# A nanobody interface with a diatom glutathione S-transferase

## The starting design

The starting design was a 120-residue nanobody (VHH) modelled against a glutathione S-transferase from Bacillariophyta. All structures and binding outcomes were computed, and none was tested experimentally. Residues are numbered sequentially along each chain, not by an antibody scheme.

Target sequence: MTPLPKIKLTYFDIEGVAEAVRLALVLSNTPFEDDRVGFGDWGEMKPKTPYGCLPIMSVDDGPLRTQSMAMLRWVGSSCSETLYPRDKIFDIEEAIGLMEDLNKSWYPAFAIGMRPQNYGRPEGFGQTEEGKKIIKEMRETWFQNELPRFLTYIENKLEGNQWLAGGETPTIADCVAVPILRNFSRGHVDHVPATALDSHPKVVDYIKRFCAQPQLKGRYNNGIH

Starting nanobody: QVQLQESGGGLVQAGGSLRLSCAASGSYGTPDYYGWYRQAPGKQRELVAHSIFGGSPKYADSVKGRFTISRDNAKNTVYLQMNSLKPEDTAVYYCNAFFFLDPRRADNYWGQGTQVTVSS

The two are predicted to dock like this:
């Protein structure tokens, strides 16, 4: 029998890319130090990180590890028999890839107003009337045309299954998917209504089912939000 | 480079009010996070209030109900409305901005500070 690893996960006090890793640790009943760095403290922390980035993770006071998806896969395989089993790797990685495709598809519409120069637009674009109209149109077009397509693919994976990779319990695929999907039900992004998922009740029920896992009680308040 | 400039500090009687402003210039987009920090002589810098994209404002216990953070993203400006001021609120107030939605630009920016002095 192997002793439980000593795990310290360091990230900002937001969900972000660390949330999937936190969920995997919580669902596997793996104790860890959830080290939350204040945004104002990042300047002192940044030079202590291998690549000037968060998240970082240490195991048994070992070297600082990077890359949230590497952490997630390590936790799933090393801390649980059910989160990343060998016989489900194809289904798990396919579902993760679908969620990454969703994020990549969405990000230009999400970020162009906040980061216009990354998308070939001038500084201040998001504050102009033309910029505001373009942002609105991009988000509404994506929400009406692309989000339903991705949600249909997700519902197809849930056909006859409680979880994205099938089986009786969640996997790391669900740890990736639920935080991403919840962003479309929180109402915090302009032109994306809190009801964005309501046309796909199997997805809504899936998110609620995941948030109802005993280890996650109280984490997301009323589940989907 | 993003530069932050605080304004609105000064001398005020206890019980009075001040409104601090922090304007970002040289903008590379809207900050995802604004924080107001303060540092009194001989003390460590402390968070007073923050405004974060996708979340509710948060306040230090010592200022809850008296201070309000708000932002105007069109002007790249964050505000701190300070009411019912007390002598213990005397400090240099610093504005902080952070960009976390673009990992390539995840970094802090700090203002030079503005002095607030509350006389009894």
């Amino acid at each position: 029998m192997t002793p439980l690893p000593k795990i310290k996960l360091t990230y900002f006090d937001i969900e972000g890319v660390a949330e999937a890793v936190r969920l995997a640790l919580v669902l596997s009943n793996t104790p860890f130090e959830d080290d939350r760095v204040g945004f104002g403290d990042w300047g002192e922390m940044k030079p202590k990180t291998p690549y000037g980035c968060l998240p970082i993770m240490s195991v048994d006071d070992g070297p600082l590890r990077t890359q949230s998806m590497a952490m997630l896969r390590w936790v799933g395989s090393s801390c649980s028999e059910t989160l990343y089993p060998r016989d489900k790797i194809f289904d798990i990685e396919e579902a993760i890839g679908l969620m990454e495709d969703l994020n990549k598809s969405w990000y230009p519409a999400f970020a162009i107003g906040m980061r216009p120069q990354n998308y070939g637009r001038p500084e201040g674009f998001g504050q102009t009337e033309e910029g505001k109209k373009i942002i609105k149109e991009m988000r509404e077009t994506w929400f009406q045309n692309e989000l339903p397509r991705f949600l249909t693919y997700i519902e197809n994976k849930l056909e006859g299954n409680q979880w994205l990779a099938g089986g009786e319990t969640p996997t790391i695929a669900d740890c990736v998917a639920v935080p991403i999907l919840r962003n479309f039900s929180r109402g915090h992004v302009d032109h994306v209504p809190a009801t964005a998922l309501d046309s796909h009740p199997k997805v809504v029920d899936y998110i609620k089912r995941f948030c109802a896992q005993p280890q996650l009680k109280g984490r997301y308040n009323n589940g989907i939000h | 480079q993003v530069q932050l400039q605080e304004s609105g500090g000064g001398l005020v009687q206890a019980g009075g009010s001040l409104r601090l402003s922090c304007a970002a210039s040289g903008s590379y987009g809207t900050p995802d996070y604004y924080g107001w920090y303060r540092q009194a002589p001989g003390k460590q810098r402390e968070l007073v209030a923050h405004s974060i994209f996708g979340g509710s404002p948060k306040y230090a216990d010592s200022v809850k109900g008296r201070f309000t953070i708000s932002r105007d993203n069109a002007k790249n400006t964050v505000y701190l409305q300070m009411n019912s001021l007390k002598p213990e609120d005397t400090a240099v107030y610093y504005c902080n901005a952070f960009f976390f939605l673009d990992p390539r630009r995840a970094d802090n920016y700090w203002g030079q500070g503005t002095q607030v002095t509350v006389s009894s």

The binder's Y33, I52, F98 and F100 gathered around target F39, while its framework residues Y37 and W110 lay against target G40. CDR1 hydrogen-bonded to target E123 and Q127, CDR2 reached target R186 and H188, and CDR3 extended to target M114, R115 and N118. Each mutant was made from, and compared with, the best design so far, called the working design. Mutations always refer to the binder.

## CDR3 and its polar contacts

N96V+D102L replaced two CDR3 residues: N96 grazed target F39 and G40, and D102 rested against target R115. Predicted affinity was lower. Neither new side chain kept a steady contact, and removing a negative charge beside the arginine may have contributed.

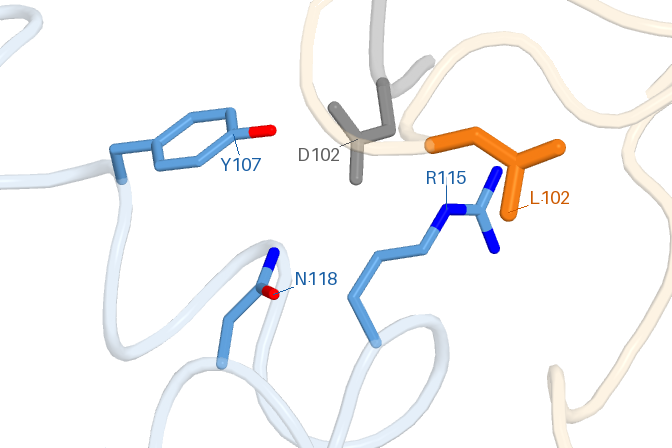
D102L near target Y107, R115 and N118, with the old side chain gray, the new one orange and target residues blue. Dashes in these pictures mark polar contacts in a single prediction; some don't hold up in repeat predictions, and the text doesn't count them.

In S27V+N108W, the CDR1 serine had made a backbone hydrogen bond to target E123, and the CDR3 asparagine had bonded to the backbone of target F39. The mutant scored far below the working design and could not be placed reliably. Tryptophan may have been too bulky for a polar position so close to the target's main chain.

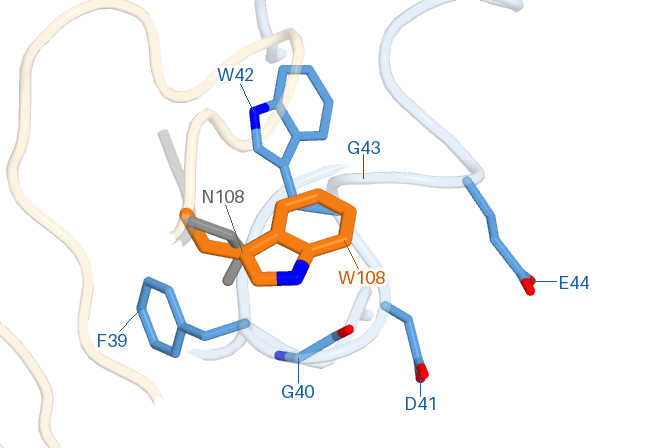
N108W beside target F39 through E44, overlaid on the earlier pose.

## The aromatic contacts

G29Y+F98Y altered a CDR1 glycine that brushed target M114 and a CDR3 phenylalanine nestled among target F12, F39 and W42. The modelled interaction became much weaker, and its geometry was uncertain. The added hydroxyl at 98 may have lacked a partner among these rings, although the large residue at 29 could also have interfered.

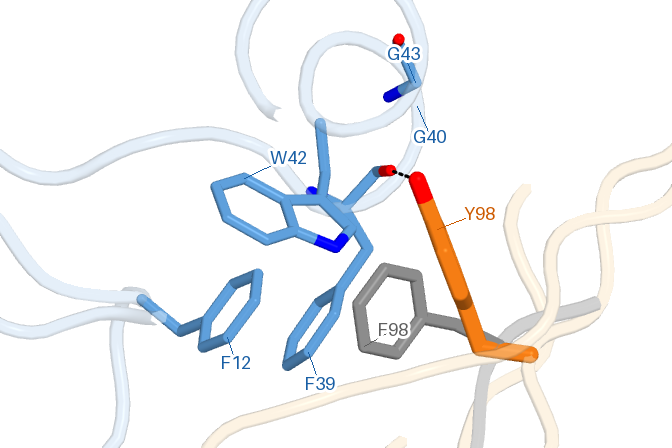
F98Y with target F12, F39 and W42.

F53D+R105Y exchanged a CDR2 ring lying on target F110 and H188, along with a CDR3 arginine hydrogen-bonded to target N118. Binding was predicted to be far weaker. No dependable pose emerged, but putting a charge on an aromatic surface was one plausible cost.

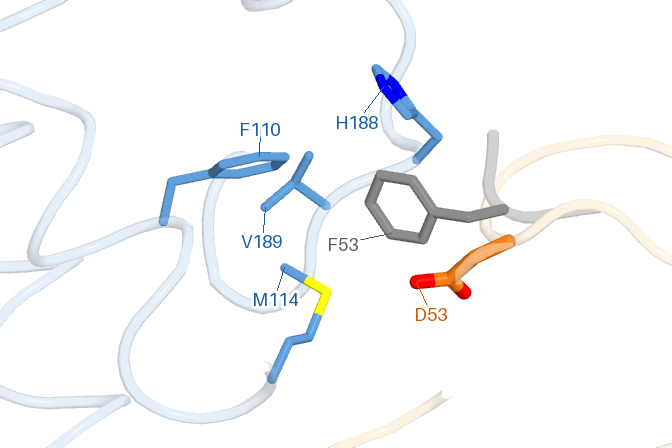
F53D near target F110, M114 and H188, overlaid on the earlier pose.

F98T+F100G+R104T shortened three CDR3 side chains. F98 had occupied the target's aromatic cluster, F100 had covered target I14 and F39, and R104 had only skimmed target N118. The combination was computed to be strongly unfavorable. Its placement was unresolved, probably because removing both rings stripped away much of the hydrophobic contact.

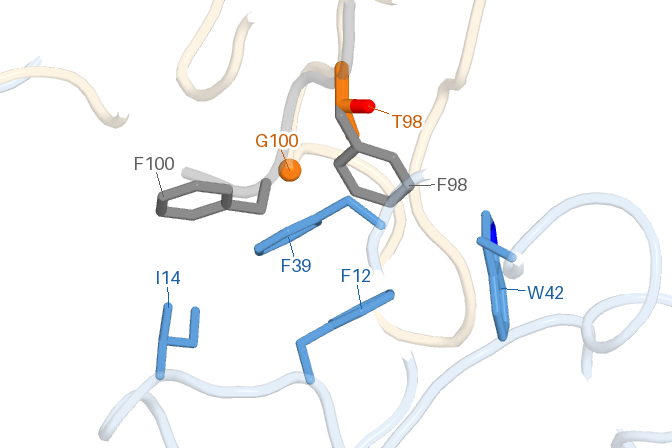
F98T+F100G with target F12, I14, F39 and W42, overlaid on the earlier pose.

Y33W+F98Y enlarged two rings that both met target F39, one from CDR1 and one from CDR3. Predicted affinity fell sharply, and the binding mode was uncertain. Every substitution at 98 had accompanied a large loss, suggesting a need for phenylalanine's shape and nonpolar character, though none was tested alone.

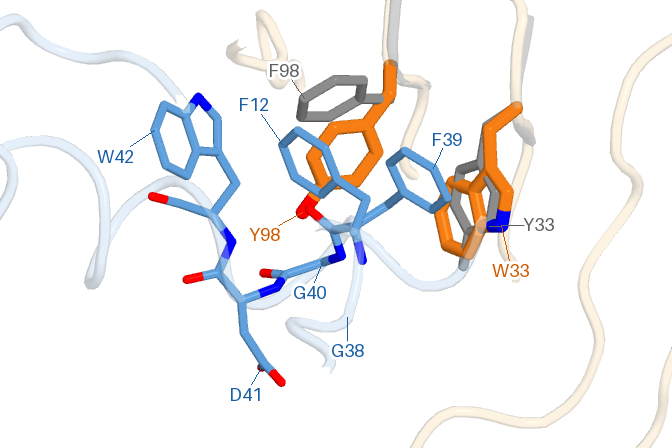
Y33W+F98Y around target F12, F39 and W42, overlaid on the earlier pose.

## Loop positions along the rim

S27N+F99D changed the serine whose backbone bonded to target E123 and a CDR3 ring with only a glancing contact to target R115. This mutant scored below the working design, with no trustworthy pose. Offering the arginine an acidic partner did not suffice, perhaps because F99 supported the binder's own loop.

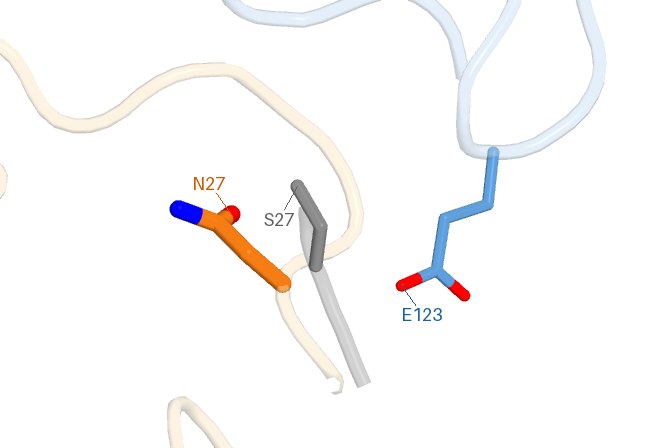
S27N beside target E123.

G54R+F99P paired another change at 99 with replacement of a CDR2 glycine whose backbone bonded to target R186. It was predicted to bind much more weakly and had no well-defined position. Losing glycine and introducing proline both restrict the backbone, so either loop may have been distorted.

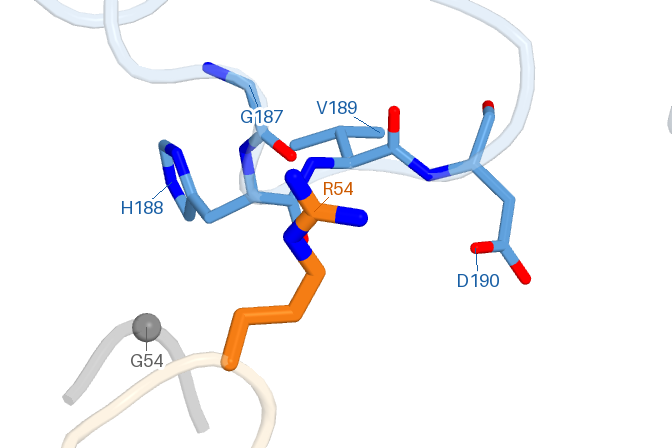
G54R near target G187 through D190, overlaid on the earlier pose.

D32L+G54Y replaced the same glycine and a CDR1 aspartate at the edge of target M114. The modelled interaction weakened, and new contacts could not be assigned with confidence. Both substitutions at 54 were consistent with a turn that suited glycine or had little room for a large side chain.

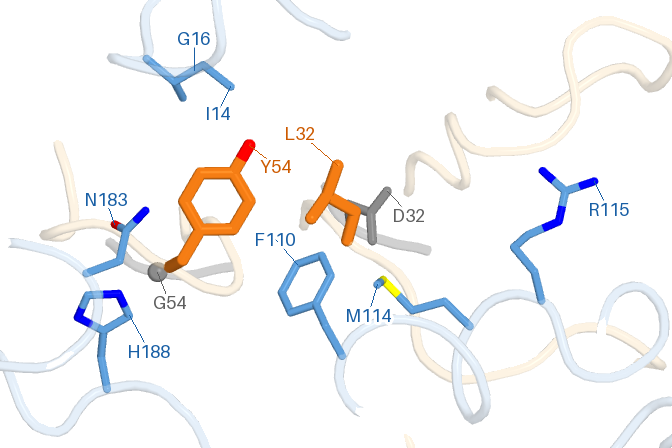
D32L+G54Y with target residues including F110, M114 and H188.

F99W+F100I changed adjacent CDR3 rings, the first barely reaching target R115 and the second lying across target I14 and F39. The computed effect was highly unfavorable, leaving the pose in doubt. Hydrophobicity alone seemed insufficient: isoleucine lacks a flat face, and tryptophan may have disturbed the loop's shape.

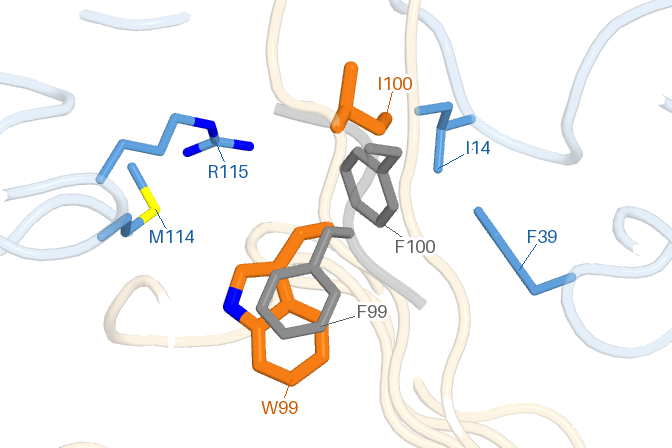
F99W+F100I with target I14, F39, M114 and R115.

## The loops beside target W42 and M114

D32N+A106G modified two lightly engaged residues, D32 near target M114 and CDR3 A106 near target W42 and K46. Predicted affinity was higher, and this mutant became the working design. N32 remained peripheral, whereas the G106 backbone hydrogen-bonded to target W42. Binder F100 gained target F12, and binder P103 packed against target V17 and formed a backbone bond to target Y11, although binder L101 lost its packing on target M114. Glycine may have let CDR3 settle differently, but its effect was not separated from that of neutralizing residue 32.

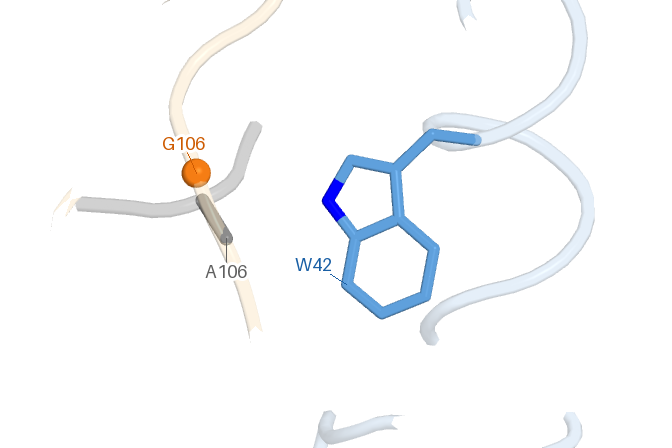
A106G beside target W42.

G29S+I52L+G55R involved CDR1 and CDR2. G29 had lightly contacted target G113, M114 and Q127, I52 had rested on target I14 and F39, and G55 had no consistent partner. The mutant was predicted to bind more tightly and was carried forward. S29 packed against target M114 and hydrogen-bonded to its backbone. L52 kept target F39 but not I14, and R55 merely approached target D13, I14 and E15. Binder Y28 also gained packing on target E123, and binder T30 bonded to target Q127, as it had at the start. Serine, much smaller than the earlier tyrosine, may have anchored CDR1 without crowding it, though the three mutations shared the result.

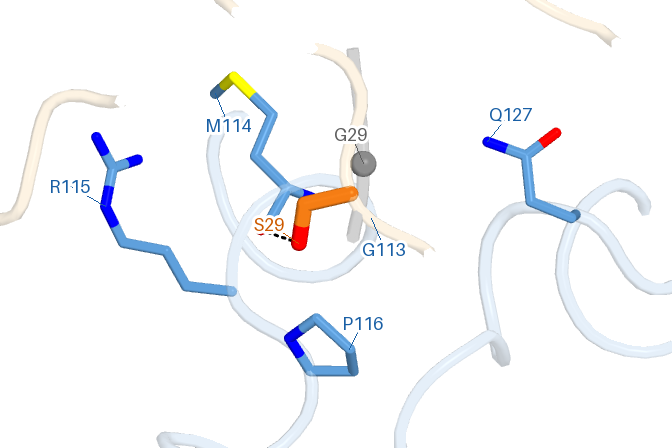
G29S with target G113 through P116 and Q127.

## Contacts near target F39, E123 and C53

Y33D+N96F+L101Y replaced a tyrosine lying on target F39, an asparagine grazing target F39 and G40, and a leucine whose backbone bonded to target R115. It scored below the working design and was set aside. D33 still met target F39, and F96 packed on target F39 and G40, but Y101 lost the backbone bond. Binder D107 gained a salt bridge to target K46, and binder N108 a bond to the backbone of target G43. These additions apparently did not offset the lost bond or the charge placed against an aromatic ring.

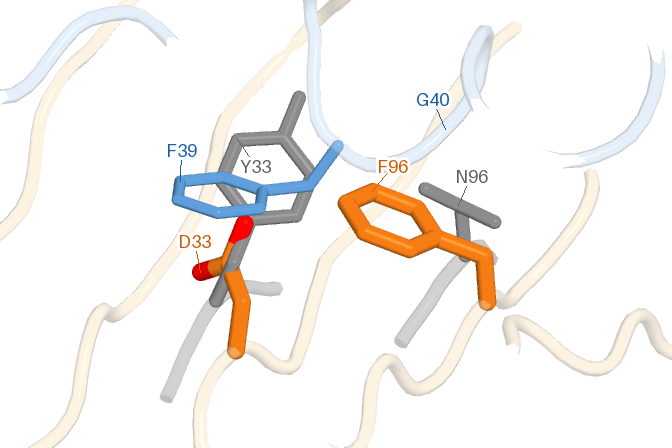
Y33D+N96F with target F39 and G40.

Y28S+R104S trimmed two large side chains. Y28 had packed against target E123 and G124, with a backbone bond to target Q127. R104 had lain on target C53 and bonded backbone to backbone with target L54. Predicted affinity was essentially unchanged, so the working design was retained. S28 hydrogen-bonded to target Q117 and packed against it and E123, while S104 kept the main-chain pairing and added a bond to the target L54 backbone. Binder G106 and D107 also engaged target K46. New polar contacts may have balanced the lost packing.

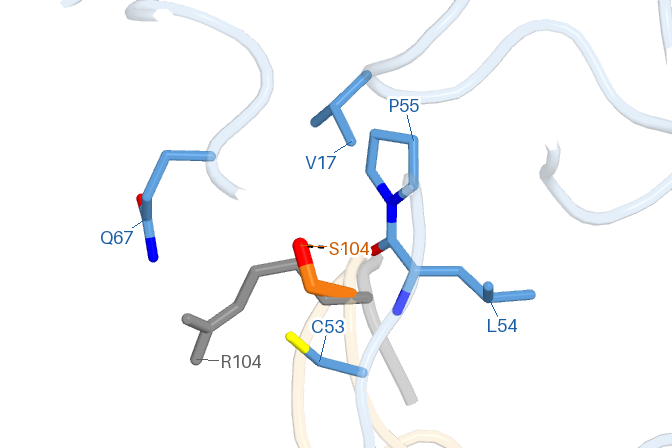
R104S with target V17, C53, L54, P55 and Q67.

## The resulting interface

The best design carried G29S+D32N+I52L+G55R+A106G. It scored far above the start, with moderate confidence in its predicted interface.

Final nanobody: QVQLQESGGGLVQAGGSLRLSCAASGSYSTPNYYGWYRQAPGKQRELVAHSLFGRSPKYADSVKGRFTISRDNAKNTVYLQMNSLKPEDTAVYYCNAFFFLDPRRGDNYWGQGTQVTVSS

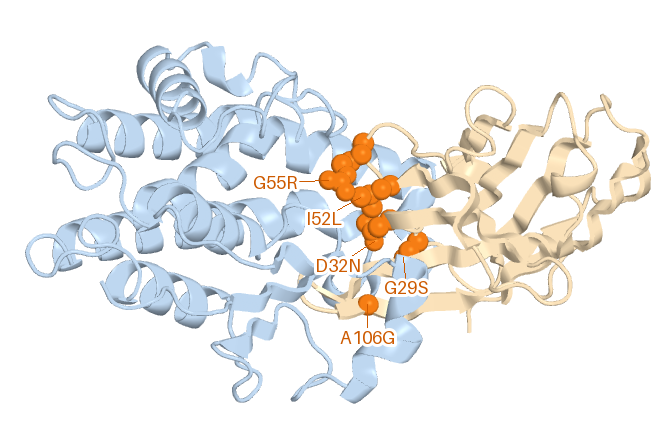
The final complex, with the target pale blue, the binder pale orange and side chains differing from the start as orange spheres.

Because mutations were always combined, single-position preferences remain inferences. The predictions favored a hydrophobic core around target F12, I14, F39 and W42, built from phenylalanines at binder 98 and 100, tyrosine at 33 and an aliphatic residue at 52. Binder Y37, N108 and W110 flanked it at target G40.

Around this core, they favored a small polar residue at binder 29 for the target M114 backbone and glycine at 106 beside target W42. Binder Y28 and T30 held target Q127, while the CDR3 backbone at 100, 101, 103 and 104 bonded to target R115, Y11 and L54. Serine appeared tolerable at binder 28 and 104 together.

The predictions argued against altering the core rings, putting acidic residues at binder 33 or 53, adding bulk at 29, 54 or 108, and replacing F99 merely because it made little direct contact.